Minibinder design against a PemK/MazF family toxin

The surface covered by the binder was a stretch of beta strands and adjoining loops, flanked by two helices, on a type II toxin-antitoxin system PemK/MazF family toxin from Companilactobacillus. All structures and binding effects described here were computed, and none was measured.

Target sequence: MIEQGAIIYIDFEPHSGHEMGGHDSKNGNIRRPMVVISNNRYNDQTGLVLGMGVTSNSKMLENNNLFVPFADQISGVKGMISTINFSCFDFDTRNGKVVGKVSEIVLNKLLKNANFILSNK

Starting binder sequence: MAEKYGVSEEEWEKTIAELKEVLEKAPSEQLRERFIDMFKNYLSNGWSPNKALKLVKEYAEEQ

Here is the predicted structure of the unmutated complex.
Amino acid sequence: MIEQGAIIYIDFEPHSGHEMGGHDSKNGNIRRPMVVISNNRYNDQTGLVLGMGVTSNSKMLENNNLFVPFADQISGVKGMISTINFSCFDFDTRNGKVVGKVSEIVLNKLLKNANFILSNK
Amino acid sequence: MAEKYGVSEEEWEKTIAELKEVLEKAPSEQLRERFIDMFKNYLSNGWSPNKALKLVKEYAEEQ
Repeated sequence: MIEQGAIIYIDFEPHSGHEMGGHDSKNGNIRRPMVVISNNRYNDQTGLVLGMGVTSNSKMLENNNLFVPFADQISGVKGMISTINFSCFDFDTRNGKVVGKVSEIVLNKLLKNANFILSNK
Repeated sequence: MAEKYGVSEEEWEKTIAELKEVLEKAPSEQLRERFIDMFKNYLSNGWSPNKALKLVKEYAEEQ
């Protein structure tokens, strides 16, 4: 069962346009960490995950509200969670692997930004 | 706060003083706010105050 707030590695290719792709796709690494924000029931019942990709690109820091910093002790995954790269993936067919979980504080920031994206209010 | 994170009051105060030094050297208010957010987020992820500060310092040096 994939829990809300899980940190997963998953295939981010193929991608298009402004979509986030693999961490280093030109050198063959199509994987990228992302944080699952869809709830447990959705994940379990559909086999899908909704989430936000992780980037290490420091230029994204100038948009403080859109990029949430984190560092996970268990997995060693760290960087910025890009809340504008809100994606839906099939966990199994994109070779998903759970490696950690973000704190409730980080998760709440992600959910707030997701609601902002989904709402005209 | 020291008790919340399992460190002595002296260690916490030293860590906060060092964080303030990093913030004073930050080139913009935007980056100062970012470094504070990073520190708080790292603590929330279970990092000790000293290691959370180390992560912030490493990032600040890249800026």

The starting design, a helical minibinder of 63 residues, could not be placed reliably on the target. Each round made one change to the binder and compared the result with the running best.

Round 1. M38A, in the binder's second helix, was predicted to be advantageous and was kept. The binder now had a defined position, with Ala38 resting against target Pro69. Methionine may have been too bulky to let the helix approach the proline ring.

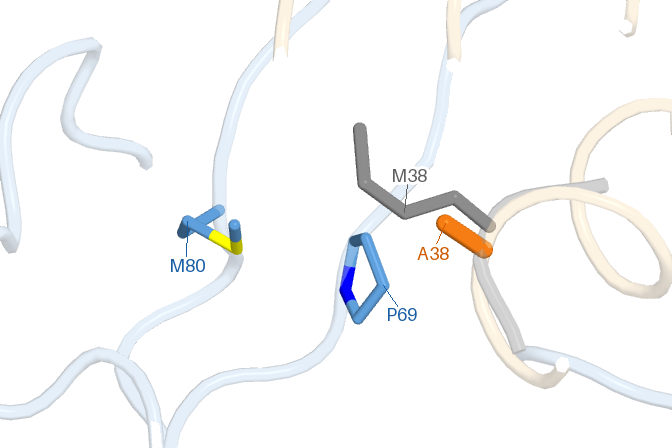
M38A near target Pro69 and Met80, with the old side chain in gray, the new one in orange and target residues in blue. These views use one predicted model apiece and draw its polar contacts as dashes; a bond that most other predictions lack is treated as absent in the text.

Round 2. S44W scored far below the running best and was dropped. Ser44, late in the second helix, had hydrogen-bonded to target Ser103 and leaned on Ile105. With tryptophan no reliable placement was found, plausibly because the large ring both removed the hydroxyl and crowded the start of the target helix.

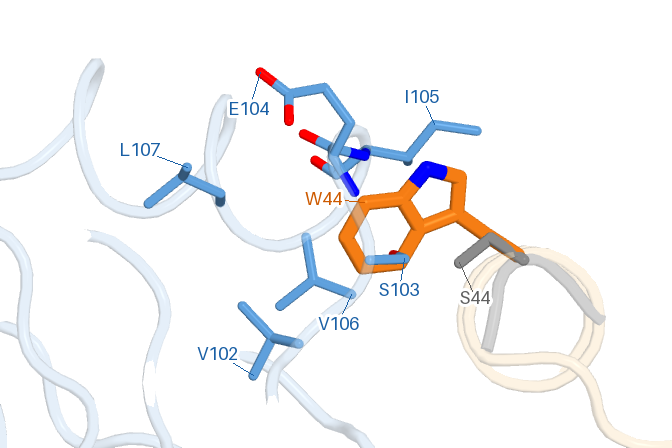
S44W laid onto the earlier design's pose, beside target Ser103, Ile105 and Val106.

Round 3. Q63N left predicted binding essentially unchanged and was not retained. The binder's terminal glutamine had grazed target Glu62, while asparagine brushed Ser58, Lys59 and Glu62. Binder Arg34 also gained a contact with target Leu61, without evident benefit.

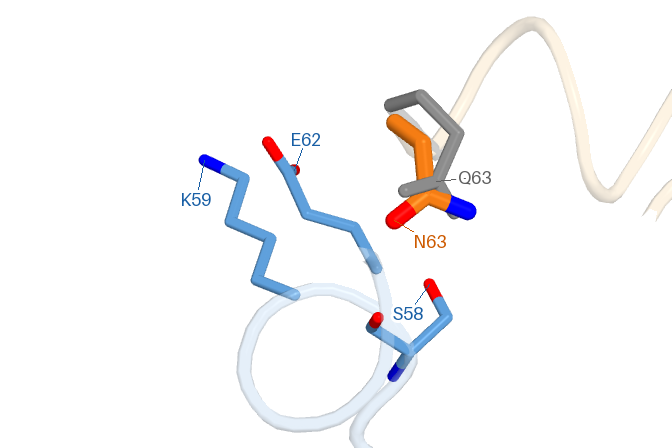
Q63N with target Ser58, Lys59 and Glu62.

Round 4. S44G was disfavored by the calculation, so serine stayed. Glycine had no side chain to offer target Ser103 or Ile105, and the binder's position became uncertain. Since both a larger and a smaller residue had lost ground, serine's own contacts probably mattered.

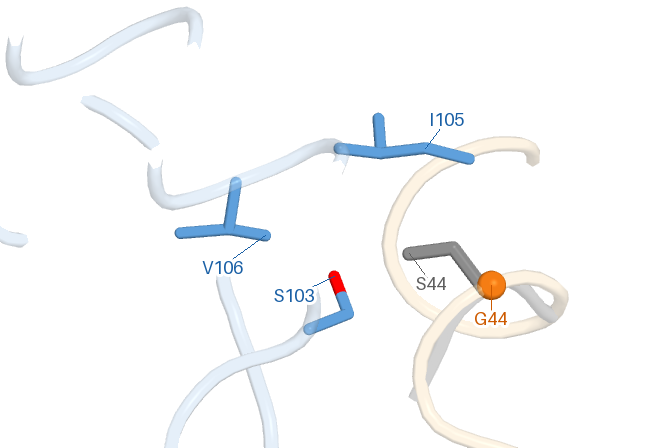
S44G with target Ser103, Ile105 and Val106.

Round 5. E62K, at the end of the third helix, was predicted to be tolerated but brought no gain and was set aside. A faint contact between binder Glu62 and target Lys59 gave way to lysine lying against target Ser58. Charge seemed to matter little at this edge of the interface.

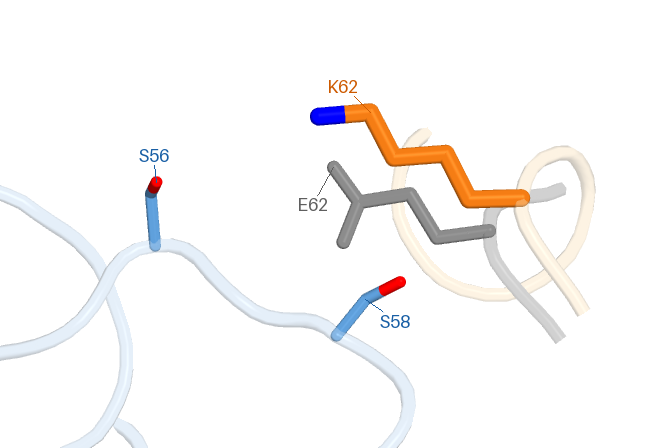
E62K with target Ser56 and Ser58.

Round 6. With E58V the modelled interface deteriorated sharply, and the change was discarded. Glu58, on the third helix, had formed a salt bridge with target Lys78. Valine could not pair with that charge, which may explain why the variant had no dependable binding position.

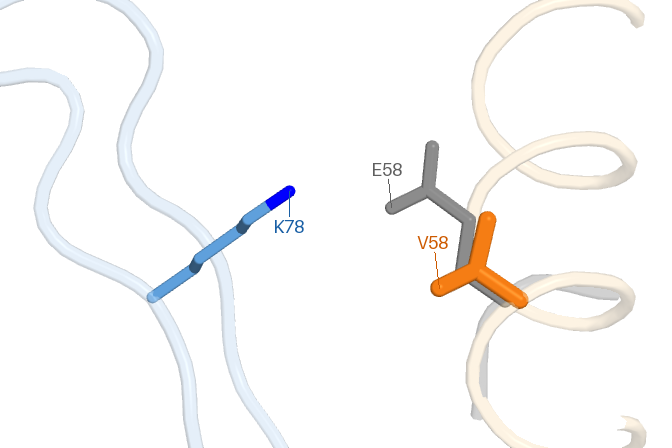
E58V overlaid on the earlier design's pose, near target Lys78.

Round 7. D37M scored above the running best and was carried forward with M38A. Asp37, on the second helix, had made a salt bridge with target Lys109, whereas methionine lay against both Lys109 and Pro69. A flexible nonpolar chain apparently suited the proline ring and the lysine's hydrocarbon stem well enough to outweigh the lost charge pair.

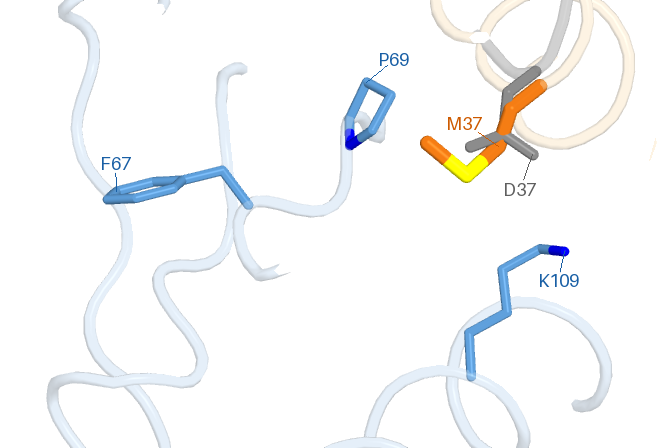
D37M with target Phe67, Pro69 and Lys109.

Round 8. Y42D was predicted to be severely damaging and was rejected. Tyr42, on the second helix, had covered target Phe70 and Ala71, and the aspartate variant could not be placed with confidence. A short, charged side chain was probably a poor match for that nonpolar patch.

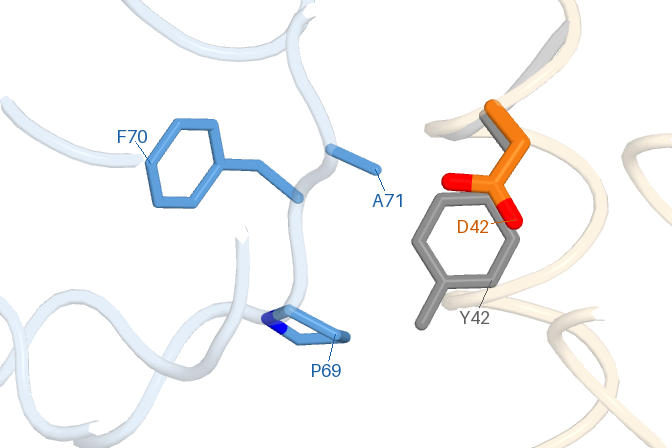
Y42D laid onto the earlier design's pose, with target Pro69, Phe70 and Ala71.

Round 9. N45A improved the modelled interface and joined the running best. Asn45, at the end of the second helix, had hydrogen-bonded to the backbone of target Ala71 and to both the backbone and side chain of Ser103. Alanine gave these up and made a backbone hydrogen bond to target Gln73. The smaller residue may have let the helix settle more comfortably, although the contacts alone did not explain the gain.

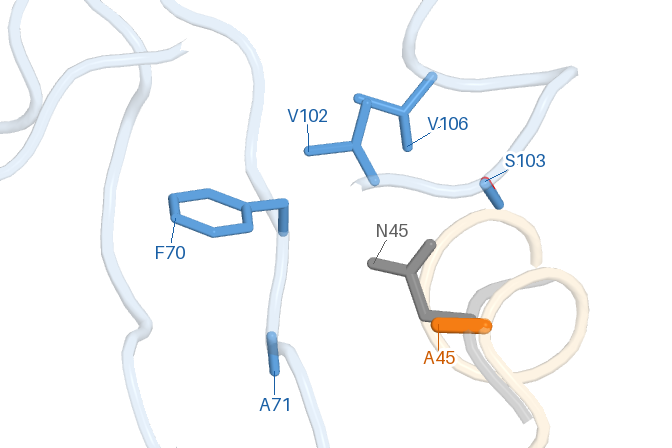
N45A with target Phe70, Ala71, Ser103 and Val106.

Round 10. W47L greatly reduced predicted binding, so tryptophan remained. From the loop after the second helix, Trp47 had hydrogen-bonded to the backbone of target Ala71 and pressed against Ala71 and Gln73. The variant found no clear position, probably because leucine lacked both the broad ring and its hydrogen-bond donor.

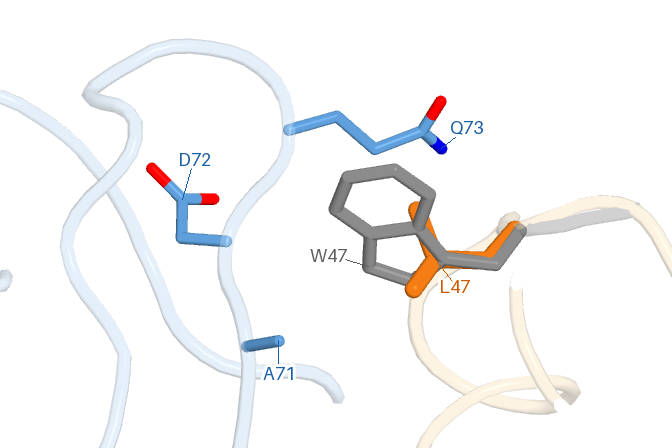
W47L superimposed on the earlier design's pose, with target Ala71, Asp72 and Gln73.

Round 11. E61G scored about level with the running best and was not adopted. Neither glutamate nor glycine at this third-helix position made lasting contact with the target, consistent with a side chain that contributed little to the interface.

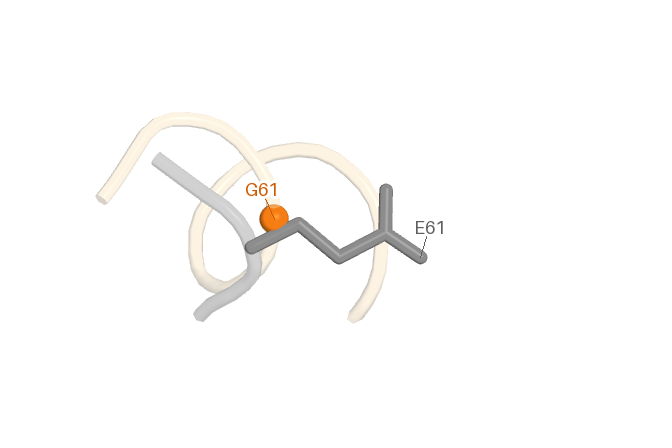
E61G, with no target residue close enough to be drawn.

Round 12. The calculation strongly disfavored N41V, which was dropped. Asn41, on the second helix, had hydrogen-bonded to the backbone of target Pro69 and to Lys109 while resting on Val106. Valine was similar in size but could form neither side-chain bond, a likely reason that the complex lost its defined arrangement.

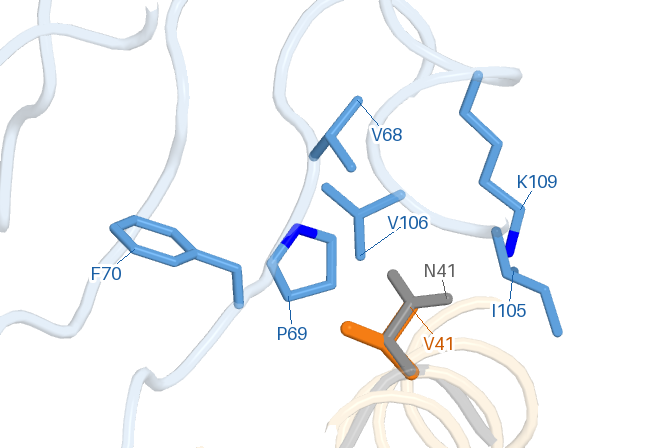
N41V laid onto the earlier design's pose, among target Pro69, Val106 and Lys109.

Round 13. A45L scored far below the running best, and alanine stayed. Binder Ala45 had made a backbone hydrogen bond to target Gln73, whereas the leucine variant had no convincing placement. Alanine had now outscored both asparagine and leucine, suggesting that space here was tight.

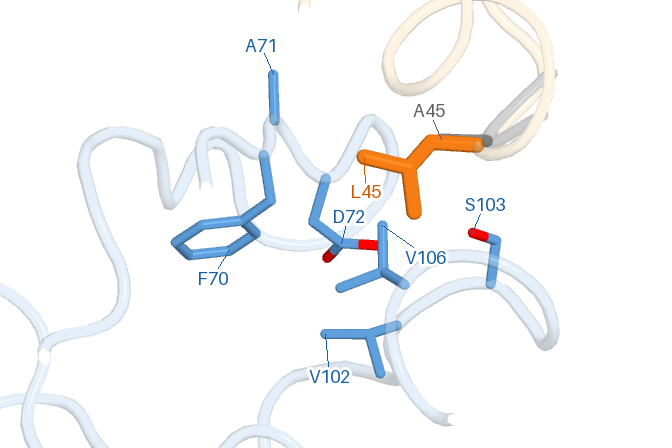
A45L overlaid on the earlier design's pose, with target Phe70, Ala71, Ser103 and Val106.

Round 14. N41G was predicted to be highly damaging and was discarded. It removed the side chain that had linked target Pro69, Val106 and Lys109, leaving the binder's position unresolved. Together with the valine result, this pointed to a need for asparagine's polar amide.

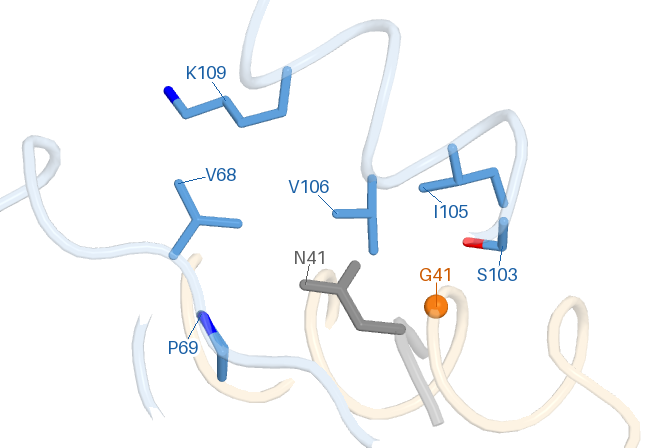
N41G with target Pro69, Val106 and Lys109.

Round 15. Predicted binding was reduced by G46P, which was not kept. Gly46, in the binder's loop, had made a backbone hydrogen bond to target Gln73. Proline only skimmed that residue, and the neighboring bond from binder Ala45 to Gln73 also disappeared. The rigid ring, with no backbone NH, probably disturbed the turn.

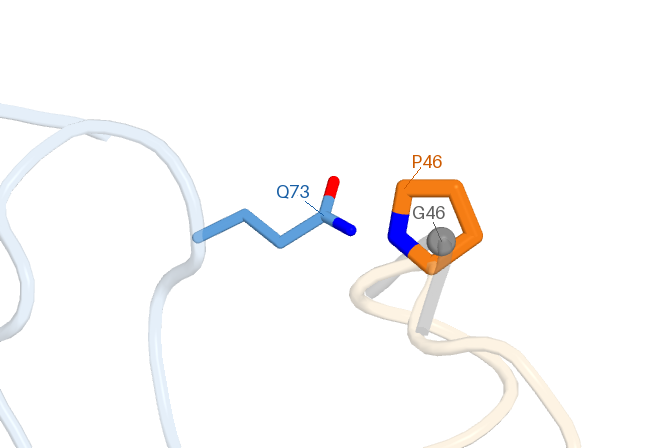
G46P beside target Gln73.

Round 16. The modelled interface deteriorated greatly with W47T, and the change was rejected. Without tryptophan's contacts to target Ala71 and Gln73, the binder had no reliable position. Threonine could donate a hydrogen bond, unlike leucine, but presumably lacked the reach and surface of the indole ring.

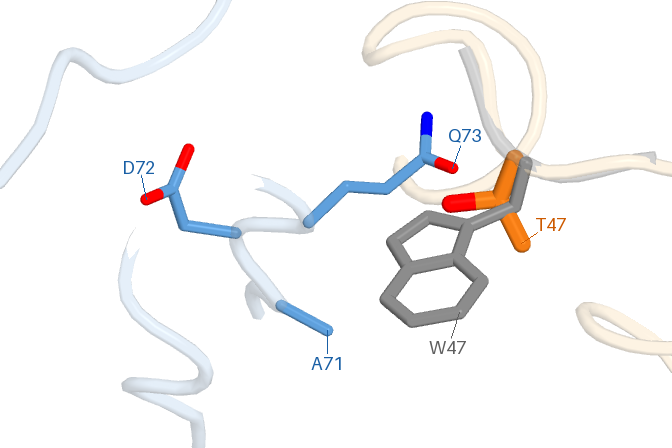
W47T laid onto the earlier design's pose, with target Ala71, Asp72 and Gln73.

Round 17. R34E was strongly disfavored by the calculation, so arginine was retained. Arg34, on the second helix, had hydrogen-bonded to the backbones of target Asn64 and Phe67 and lain against Asn64. The glutamate variant could not be confidently placed, likely because a shorter, negative side chain could not donate bonds to backbone carbonyls.

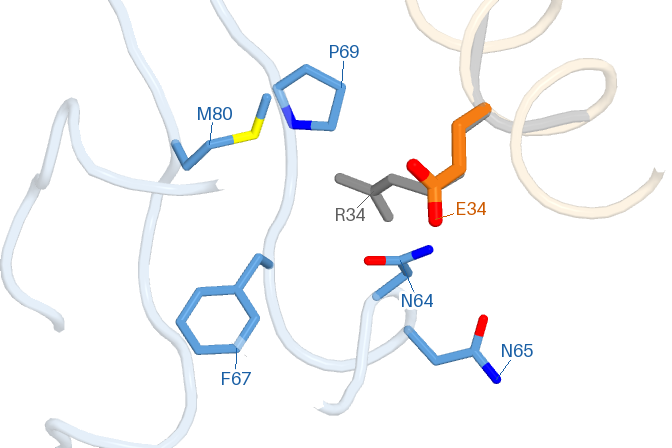
R34E superimposed on the earlier design's pose, near target Asn64, Phe67 and Met80.

Round 18. Y59M improved predicted binding and was kept. Tyr59, on the third helix, had rested on target Met80, while methionine only brushed Met80 and Pro69. Binder Arg34 gained a contact with target Met80, so removing the aromatic ring may have helped by making room for the arginine.

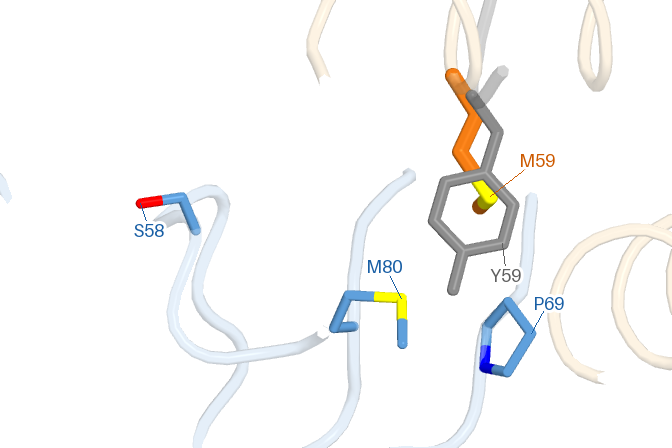
Y59M with target Ser58, Pro69 and Met80.

The best design overall carried D37M/M38A/N45A/Y59M. It scored far above the starting design, and its interface was predicted with moderate confidence.

Final binder sequence: MAEKYGVSEEEWEKTIAELKEVLEKAPSEQLRERFIMAFKNYLSAGWSPNKALKLVKEMAEEQ

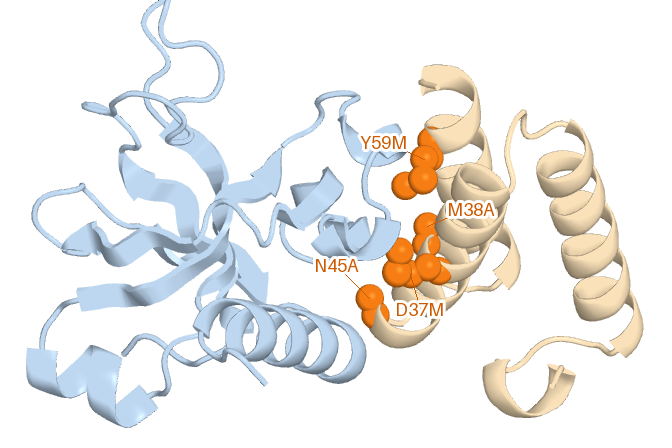
The whole final complex, with the target in pale blue, the binder in pale orange and the side chains that differ from the start as orange spheres.

The predictions favored a binder whose second helix lay closely along the target strand from Pro69 to Ala71. On the binder, this meant small side chains at Ala38 and Ala45, a flexible nonpolar Met37 over the target proline, and aromatic Tyr42 over target Phe70 and Ala71. Polar side chains appeared to hold the helix in register: binder Arg34 bonded to target Asn64 while lying on Met60 and Met80, binder Asn41 bridged the target's Pro69 backbone and Lys109, and binder Ser44 met target Ser103.

Beyond that helix, the calculation favored binder Gly46 and Trp47 in the loop facing target Ala71 and Gln73, acidic Glu58 opposite target Lys78, and methionine over tyrosine at binder position 59. It disfavored bulk at binder positions 38, 44 and 45, acidic residues at 34, 37 and 42, proline at 46, and loss of the polar groups at 41, 44, 47 and 58. The changes tried at binder positions 61 to 63 made little predicted difference.